# Side-chain swaps in a minibinder against a Chloroflexota PNPLA domain-containing protein

Target, a PNPLA domain-containing protein from Chloroflexota: MIAFVLSGGGNRGPLQVGALDVLFQKGIRPDLLVGTSAGAINAAYVAARGPDANMEELAHLWHQAKRHVVYPGNVFTIALRVLLGADSFFPGYGIRQLIRRHLPPGVRTFGDLKIPCYLTAVDLRTARLYLFGEDPTAPLEDAIVASASVPGIHPPVEYHGLQLVDGGVVAAVPAGIAMEKGATTLYVINVGYGGEPREPVHGVVNILKRVLDTFVVQSLLRDIGRAAADPHIEMHHIHIRAFDDLPFTDFHHIDEMIEAGRETTEAYLAHPTPFSVEEVLAQGEPVPGARVWEGY

Starting minibinder: SIKLSRIRIEIVLQLFRAVLDNRDDDDDEDDMELIEEFIDFLKELLESSDGDEIEVSDKRLSRFIRIGEAYNR

Computed backbone of the complex, before any changes:
């Protein structure tokens, strides 16, 4: 039972396209998919196409994800939205239209998928993870948009009385869900932050984005660490660190990211390395005058 | 008419100060003129009332909203 687990990654989703291309080329195919945020887009595409999935077609979707599509407007429109009390800096229609145009013909609900697929979101009203994929009548468009609606950046998605936002708040690397659904072999395609120390961050938006990275590290330590320690789980953590300094509004490196994802995945498959919680913790150096508490 | 929160007006003015302090020669001058016009309008609103909510029927607000809607296309 093979699961593909696709992490959140914002504009670095093309790294996952490269990884998927290599896995498919090697004959490694998923029995189920779990995706968060950018990973939800890629997971839903693969699930919709099943054996017919074409990485050139998926790459084309990412080539259409231009800055003006994902983040419409400018500083004036952001200011106006704040002035008028909007729920987010940017409207959500660009991403929604992008997803709608790129769903395969006849694929609109989870029941239309060829492979079981689970997409993560978080309900702001209850602070609970909400998992799309168990209800076959649920619309894929709403699920993907909700999973990718980063708090503050894009608006929450209303769904059956819930107020859903990006699943990365709770389950940035949702390996635990794949295990709960019965997977025994996990291919985790993680394009998130790895826990290494970075330079100080400045600016309100940049600080909020850095906070999301703390959720990624906690998901990494909790979910991936648990999978790696379970003797019944064959876990492949493909961690793609290329383009980790890319501004979140930069959509000019799609082909380079796809290539980097392919190269990293080929290298991993040639020489698989076990995931180590101890190595993640060891990357962190104590700040002067403070010590990192290792219990997290 | 539209009710605007005084604190949101003040937050928006602080946002614009940061933008203007960091602008460069590549910024579109028409966009900067729009921003400056909007700043002046917001300052006038703050000076016209000391309440926590400011009721606005000025046609300039409707114009700014329509401009914002055009950018969202």
């Amino acid at each position: 039972m093979i699961a593909f687990v696709l992490s959140g990654g914002g504009n670095r989703g093309p790294l996952q396209v490269g990884a998927l291309d290599v896995l498919f080329q090697k004959g490694i195919r998923p029995d189920l998919l779990v995706g968060t945020s950018a990973g939800a887009i890629n997971a839903a595409y693969v699930a919709a196409r099943g054996p017919d999935a074409n990485m050139e077609e998926l790459a084309h979707l990412w080539h259409q994800a231009k800055r003006h599509v994902v983040y419409p407007g400018n500083v004036f429109t952001i200011a106006l939205r704040v002035l008028l009390g909007a729920d987010s800096f940017f409207p959500g229609y660009g991403i929604r239209q992008l997803i709608r145009r790129h769903l395969p013909p006849g694929v609109r609900t989870f029941g239309d998928l060829k492979i079981p697929c689970y997409l993560t979101a978080v309900d702001l009203r209850t602070a609970r993870l909400y998992l799309f994929g168990e209800d076959p009548t649920a619309p894929l468009e709403d699920a993907i948009v909700a999973s990718a609606s980063v708090p503050g950046i894009h608006p929450p998605v209303e769904y059956h009385g819930l107020q859903l936002v990006d699943g990365g708040v709770v389950a940035a690397v949702p390996a635990g869900i794949a295990m709960e659904k019965g997977a025994t072999t996990l291919y985790v395609i993680n394009v998130g932050y790895g826990g290494e120390p970075r330079e100080p961050v400045h600016g309100v938006v940049n600080i909020l984005k850095r906070v999301l990275d703390t959720f990624v590290v906690q998901s990494l330590l909790r979910d991936i660490g648990r999978a790696a320690a379970d003797p019944h789980i064959e876990m492949h953590h493909i961690h793609i660190r290329a383009f980790d300094d890319l501004p979140f509004t930069d959509f000019h490196h799609i082909d380079e990211m796809i290539e980097a994802g392919r190269e990293t995945t080929e290298a991993y498959l040639a020489h698989p390395t076990p995931f180590s919680v101890e190595e993640v913790l060891a990357q962190g150096e104590p700040v002067p005058g403070a010590r990192v508490w290792e219990g997290y | 008419s539209i009710k605007l929160s005084r604190i949101r007006i003040e937050i928006v003015l602080q946002l614009f100060r940061a933008v203007l302090d960091n602008r460069d020669d590549d910024d579109d001058e028409d966009d900067m003129e729009l921003i400056e016009e909007f700043i002046d309008f917001l300052k006038e609103l703050l000076e016209s009332s000391d309440g926590d909510e400011i009721e606005v029927s000025d046609k300039r607000l409707s114009r700014f909203i329509r401009i914002g809607e055009a950018y969202n296309r």

All structures and binding outcomes here were predicted by computer, and none was measured.

## G68H

G68H left predicted binding about level with the starting design, which served as the reference. In the binder's third helix, G68 had only grazed the target's F76, T77 and L80, whereas histidine rested against F76.

Changes elsewhere went both ways. Binder N72 gained a hydrogen bond to target N74, while binder L34 lost touch with target F76 and binder R8 lost its hydrogen bond to the target's V82 backbone. Gains and losses may have cancelled, and the swap was not kept.

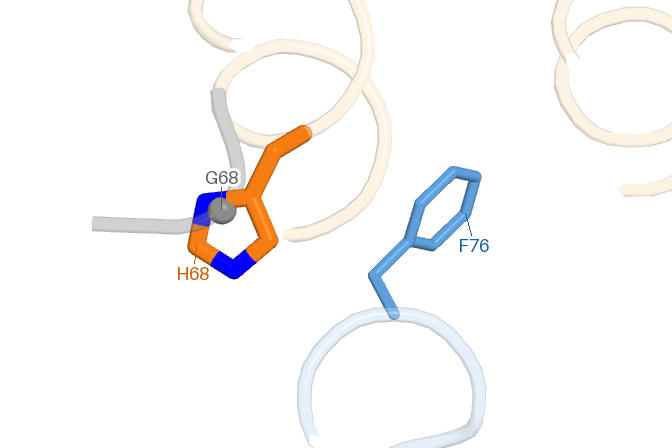
G68H beside target F76, with the old residue in gray, the new side chain in orange and the target in blue. In every panel, a dashed line is a polar contact in that particular model; the description keeps to bonds found in a majority of the models.

## I65R

I65R was predicted to impair binding. The isoleucine, in the third helix, had leaned against target L84, but arginine lay against target L80 instead. Binder R8 also lost its hydrogen bonds to the target backbone at V82 and L83. A long, charged side chain was probably a poor partner for these leucines, and I65 stayed.

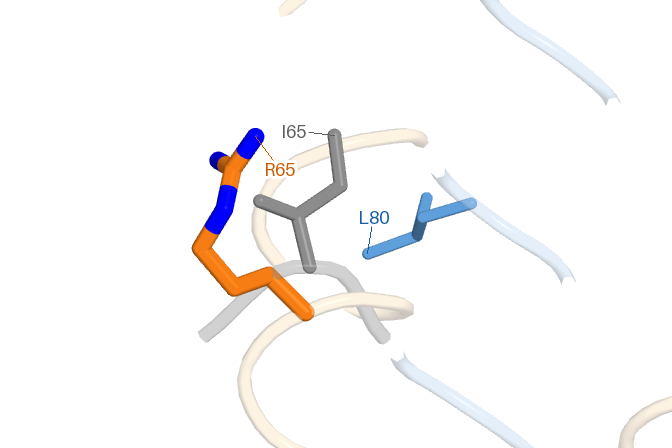
I65R shown with target L80.

## L34D

With L34D, the design came out behind in the prediction. L34, in the binder's second helix, had sat against the ring of target F76, which the shorter aspartate hardly reached. The likely cost was exchanging a hydrophobic contact for a charge that prefers to stay in water. The reference kept its leucine.

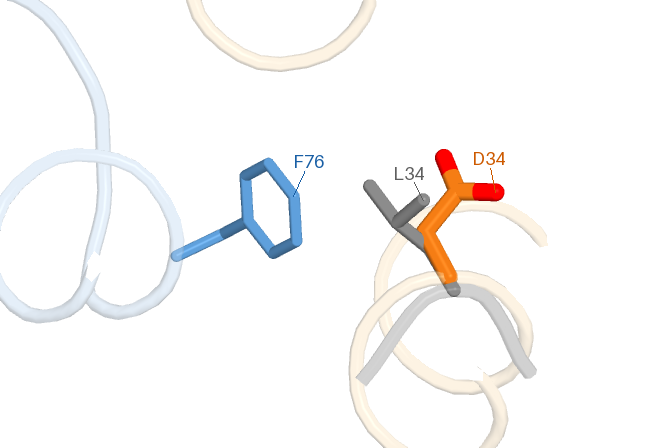
L34D shown with target F76.

## I65Y

The I65Y design was far less likely to bind, by the model, and was dropped. Like arginine, tyrosine gave up target L84 for L80. Binder F38 and F64 picked up contacts with target A79 and L80, respectively, but R8's backbone hydrogen bonds disappeared, as did the contact between binder V19 and target V75. The large ring may have forced the surrounding interface into a poorer fit.

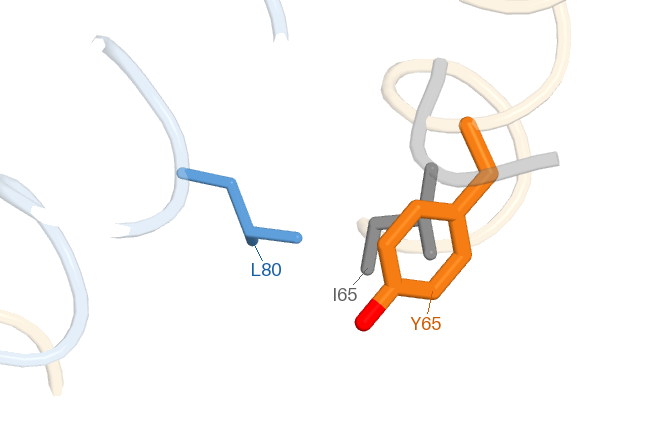
I65Y shown with target L80.

## L15F

L15F was predicted to impair binding. L15, in the first helix, had made no consistent contact with the target. Phenylalanine reached target V75, but binder V19 lost its own contact with that valine, and R8's backbone hydrogen bonds went too. The ring perhaps displaced an existing interaction without adding much. The reference was unchanged.

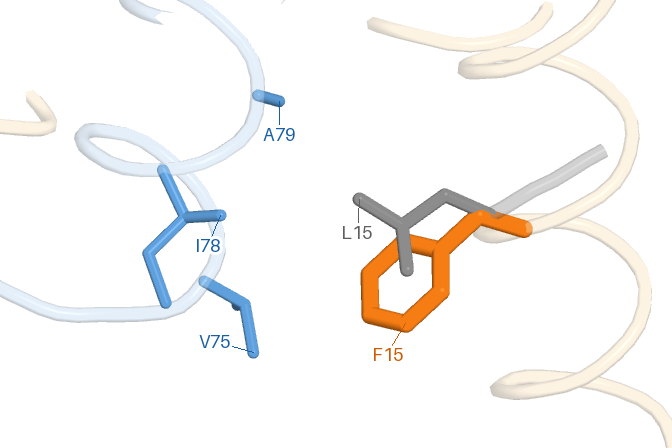
L15F shown with target V75, I78 and A79.

## F64Y

F64Y came out behind the reference in the prediction and was not adopted. F64, in the third helix, had rested against target F76, while tyrosine made no lasting contact with the target. R8 again lost its backbone hydrogen bonds. Tyrosine differs only by a hydroxyl, so a plausible reading is that this nonpolar spot could not accommodate the extra polar group.

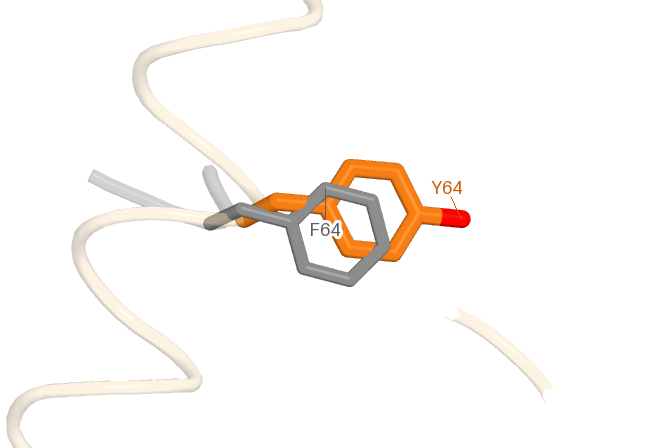
F64Y in close-up, with no target residue near enough to be drawn.

## Y71M

The model made Y71M much less likely to bind. Near the end of the third helix, Y71 had covered target F76 and T77. Methionine kept F76 but traded T77 for V75. Binder F64 gained contacts with target L80 and L83, while binder F38 lost L83 and R8 lost its backbone hydrogen bonds. A flexible chain apparently could not replace the broad, flat ring, so Y71 remained.

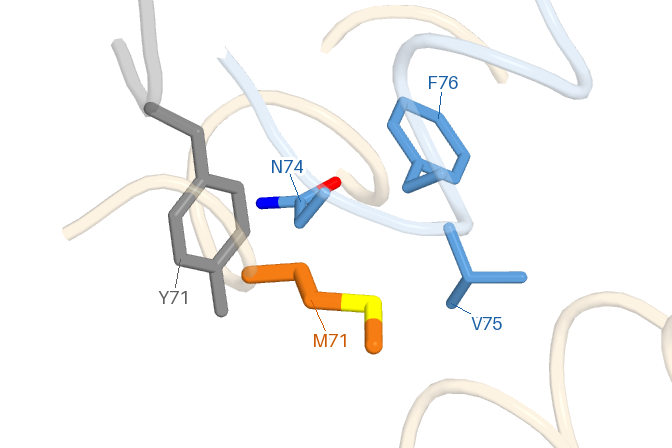
Y71M shown with target N74, V75 and F76.

## I67F

I67F was predicted to impair binding severely and was discarded. Both the old and new side chains at this third-helix position touched target F76, and the only loss was R8's hydrogen bond to the V82 backbone. The contacts did not explain so large a drop, though crowding among the binder side chains around F76 is one possibility.

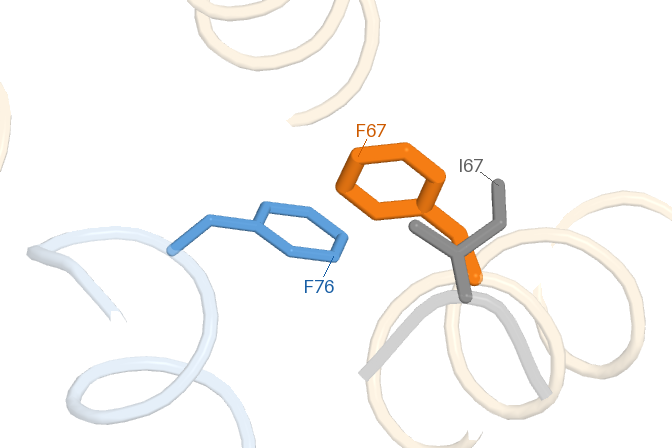
I67F shown with target F76.

## I65L

The conservative swap I65L fell behind in the prediction. Leucine lost isoleucine's contact with target L84 and found no stable partner on the target. Binder L34 and F38 also lost their contacts with target F76 and L83, respectively.

Arginine, tyrosine and leucine had all given up L84, which suggested that isoleucine's particular shape, branched close to the backbone, mattered beyond hydrophobicity alone. I65 was retained.

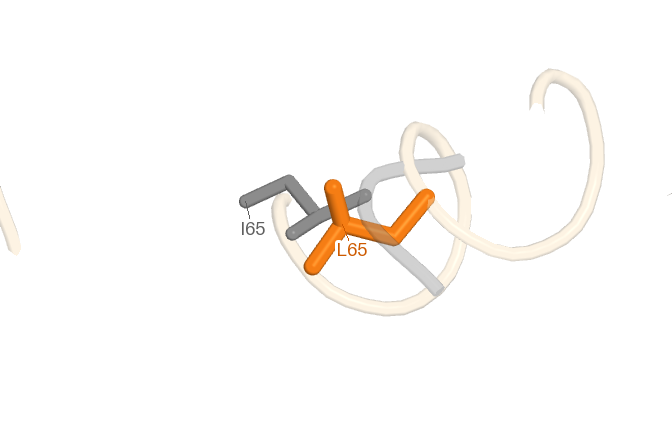
I65L in close-up, with no target residue within drawing range.

## L15R

L15R left the design less likely to bind, by the model. Neither leucine nor arginine engaged the target consistently, yet binder R8 lost both its backbone hydrogen bonds and its contact with target G85. The effect seemed indirect. Since phenylalanine had also fared worse, leucine may have helped seat the first helix in a way that longer or bulkier residues did not. It stayed in the reference.

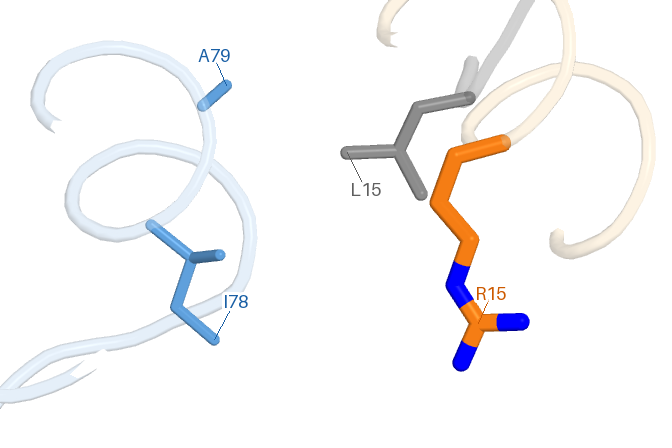
L15R shown with target I78 and A79.

## L34E

L34E was predicted to impair binding and was set aside. Although longer than aspartate, glutamate also only brushed target F76, where leucine had made a proper contact. Binder F64 lost F76 as well, and binder F38 lost target L83. The two acidic swaps together suggested that the surroundings of F76 were unsuited to a negative charge.

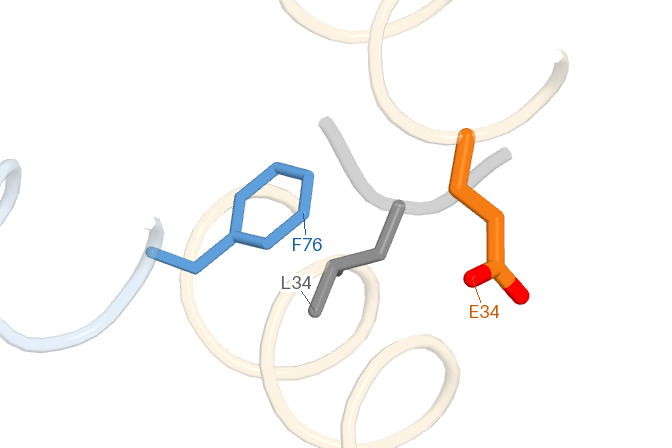
L34E shown with target F76.

## R8Y

R8Y came out far behind in the prediction and was not carried forward. From the first helix, R8 had lain against target L83 and G85 and hydrogen-bonded to the backbone of V82 and L83, at the end of a target helix. Arginine suits such a place because it can reach along a nonpolar surface and donate hydrogen bonds to exposed carbonyls.

With tyrosine, the model could not place the binder reliably, so the new contacts were unknown. Other designs had lost those hydrogen bonds at less cost, so arginine's reach and flexibility probably mattered too.

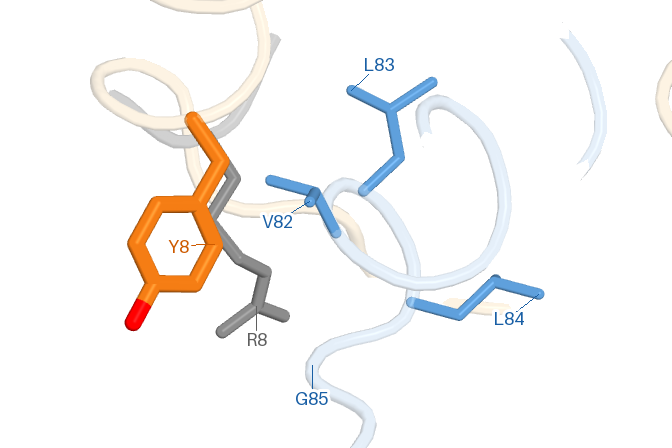
R8Y shown with target V82, L83, L84 and G85.

## F16L

F16L was predicted to improve binding and became the reference. In the first helix, leucine kept the contact that phenylalanine had made with target A79, and binder F38 gained one with target L80. The smaller side chain may have let the binder settle more snugly against the target helix while keeping the spot hydrophobic.

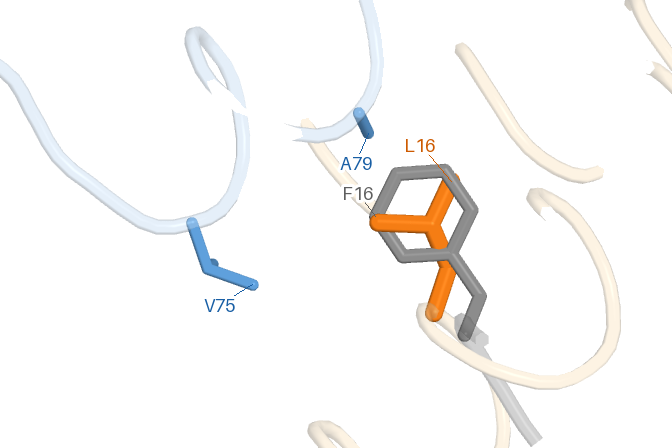
F16L shown with target V75 and A79.

## N72L

Added on top of F16L, N72L came out ahead in the prediction and was kept. At the end of the binder's third helix, N72 had touched target Y93 and made a backbone hydrogen bond to it. Leucine preserved that bond, and its side chain lay against target P72, T77 and P91 instead of Y93. Proline rings and threonine's methyl group offer nonpolar surface, which leucine probably covered better than a polar amide could.

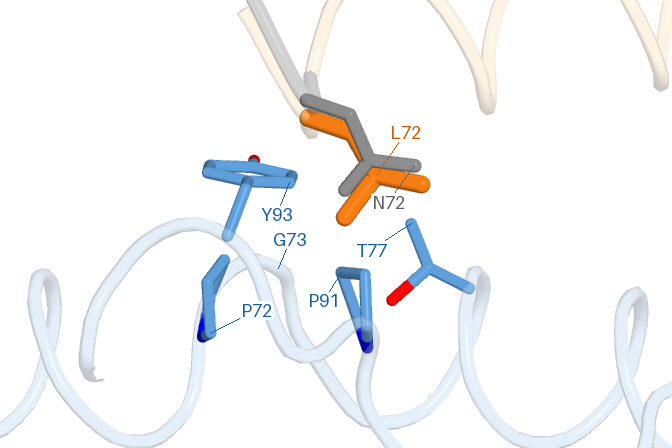
N72L shown with target P72, G73, T77, P91 and Y93.

## The final design

The best design was F16L/N72L. It was predicted to bind far better than the start, and the model was confident in its interface.

Final minibinder: SIKLSRIRIEIVLQLLRAVLDNRDDDDDEDDMELIEEFIDFLKELLESSDGDEIEVSDKRLSRFIRIGEAYLR

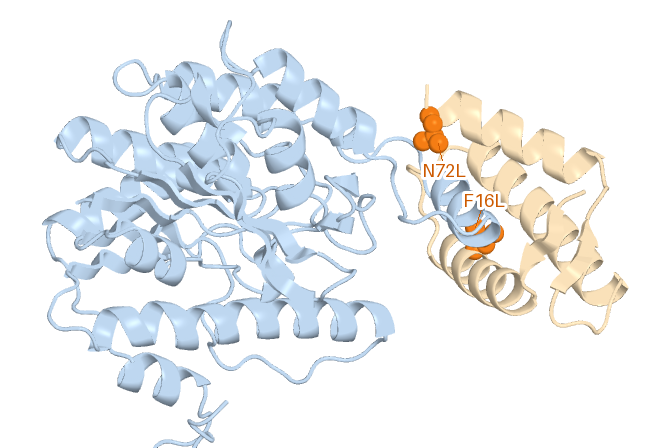
The whole final complex, with the target in pale blue, the binder in pale orange and the side chains changed from the start as orange spheres.

## What this target wants from a binder

The predictions favored close-fitting hydrophobic cover of the target's helical stretch from V75 to L84. Target F76 was surrounded by binder L34, F38, F64, I67 and Y71, and target L83 by binder L4, R8, I9, V12, F38 and L42. Of these, positions 4, 9, 12, 38 and 42 were never varied, so their roles rest on modelled contacts alone.

Around target F76, the model preferred leucine at binder position 34, phenylalanine at 64, isoleucine at 67 and tyrosine at 71. It also preferred isoleucine at 65, against target L84, and leucine at 15. Arginine was favored over tyrosine at 8, although its backbone hydrogen bonds were absent from the final design and so appeared dispensable. The predicted gains came from leucine at 16, facing target A79, and leucine at 72, against target P72, T77 and P91 with the backbone hydrogen bond to Y93 intact.

The predictions argued against acidic residues at binder position 34, arginine at 15 or 65, a hydroxyl at 64, methionine in place of the ring at 71, and aromatic side chains at 8, 15, 65 or 67. Shape seemed to count as much as hydrophobicity, since even isoleucine to leucine at 65 weakened predicted binding.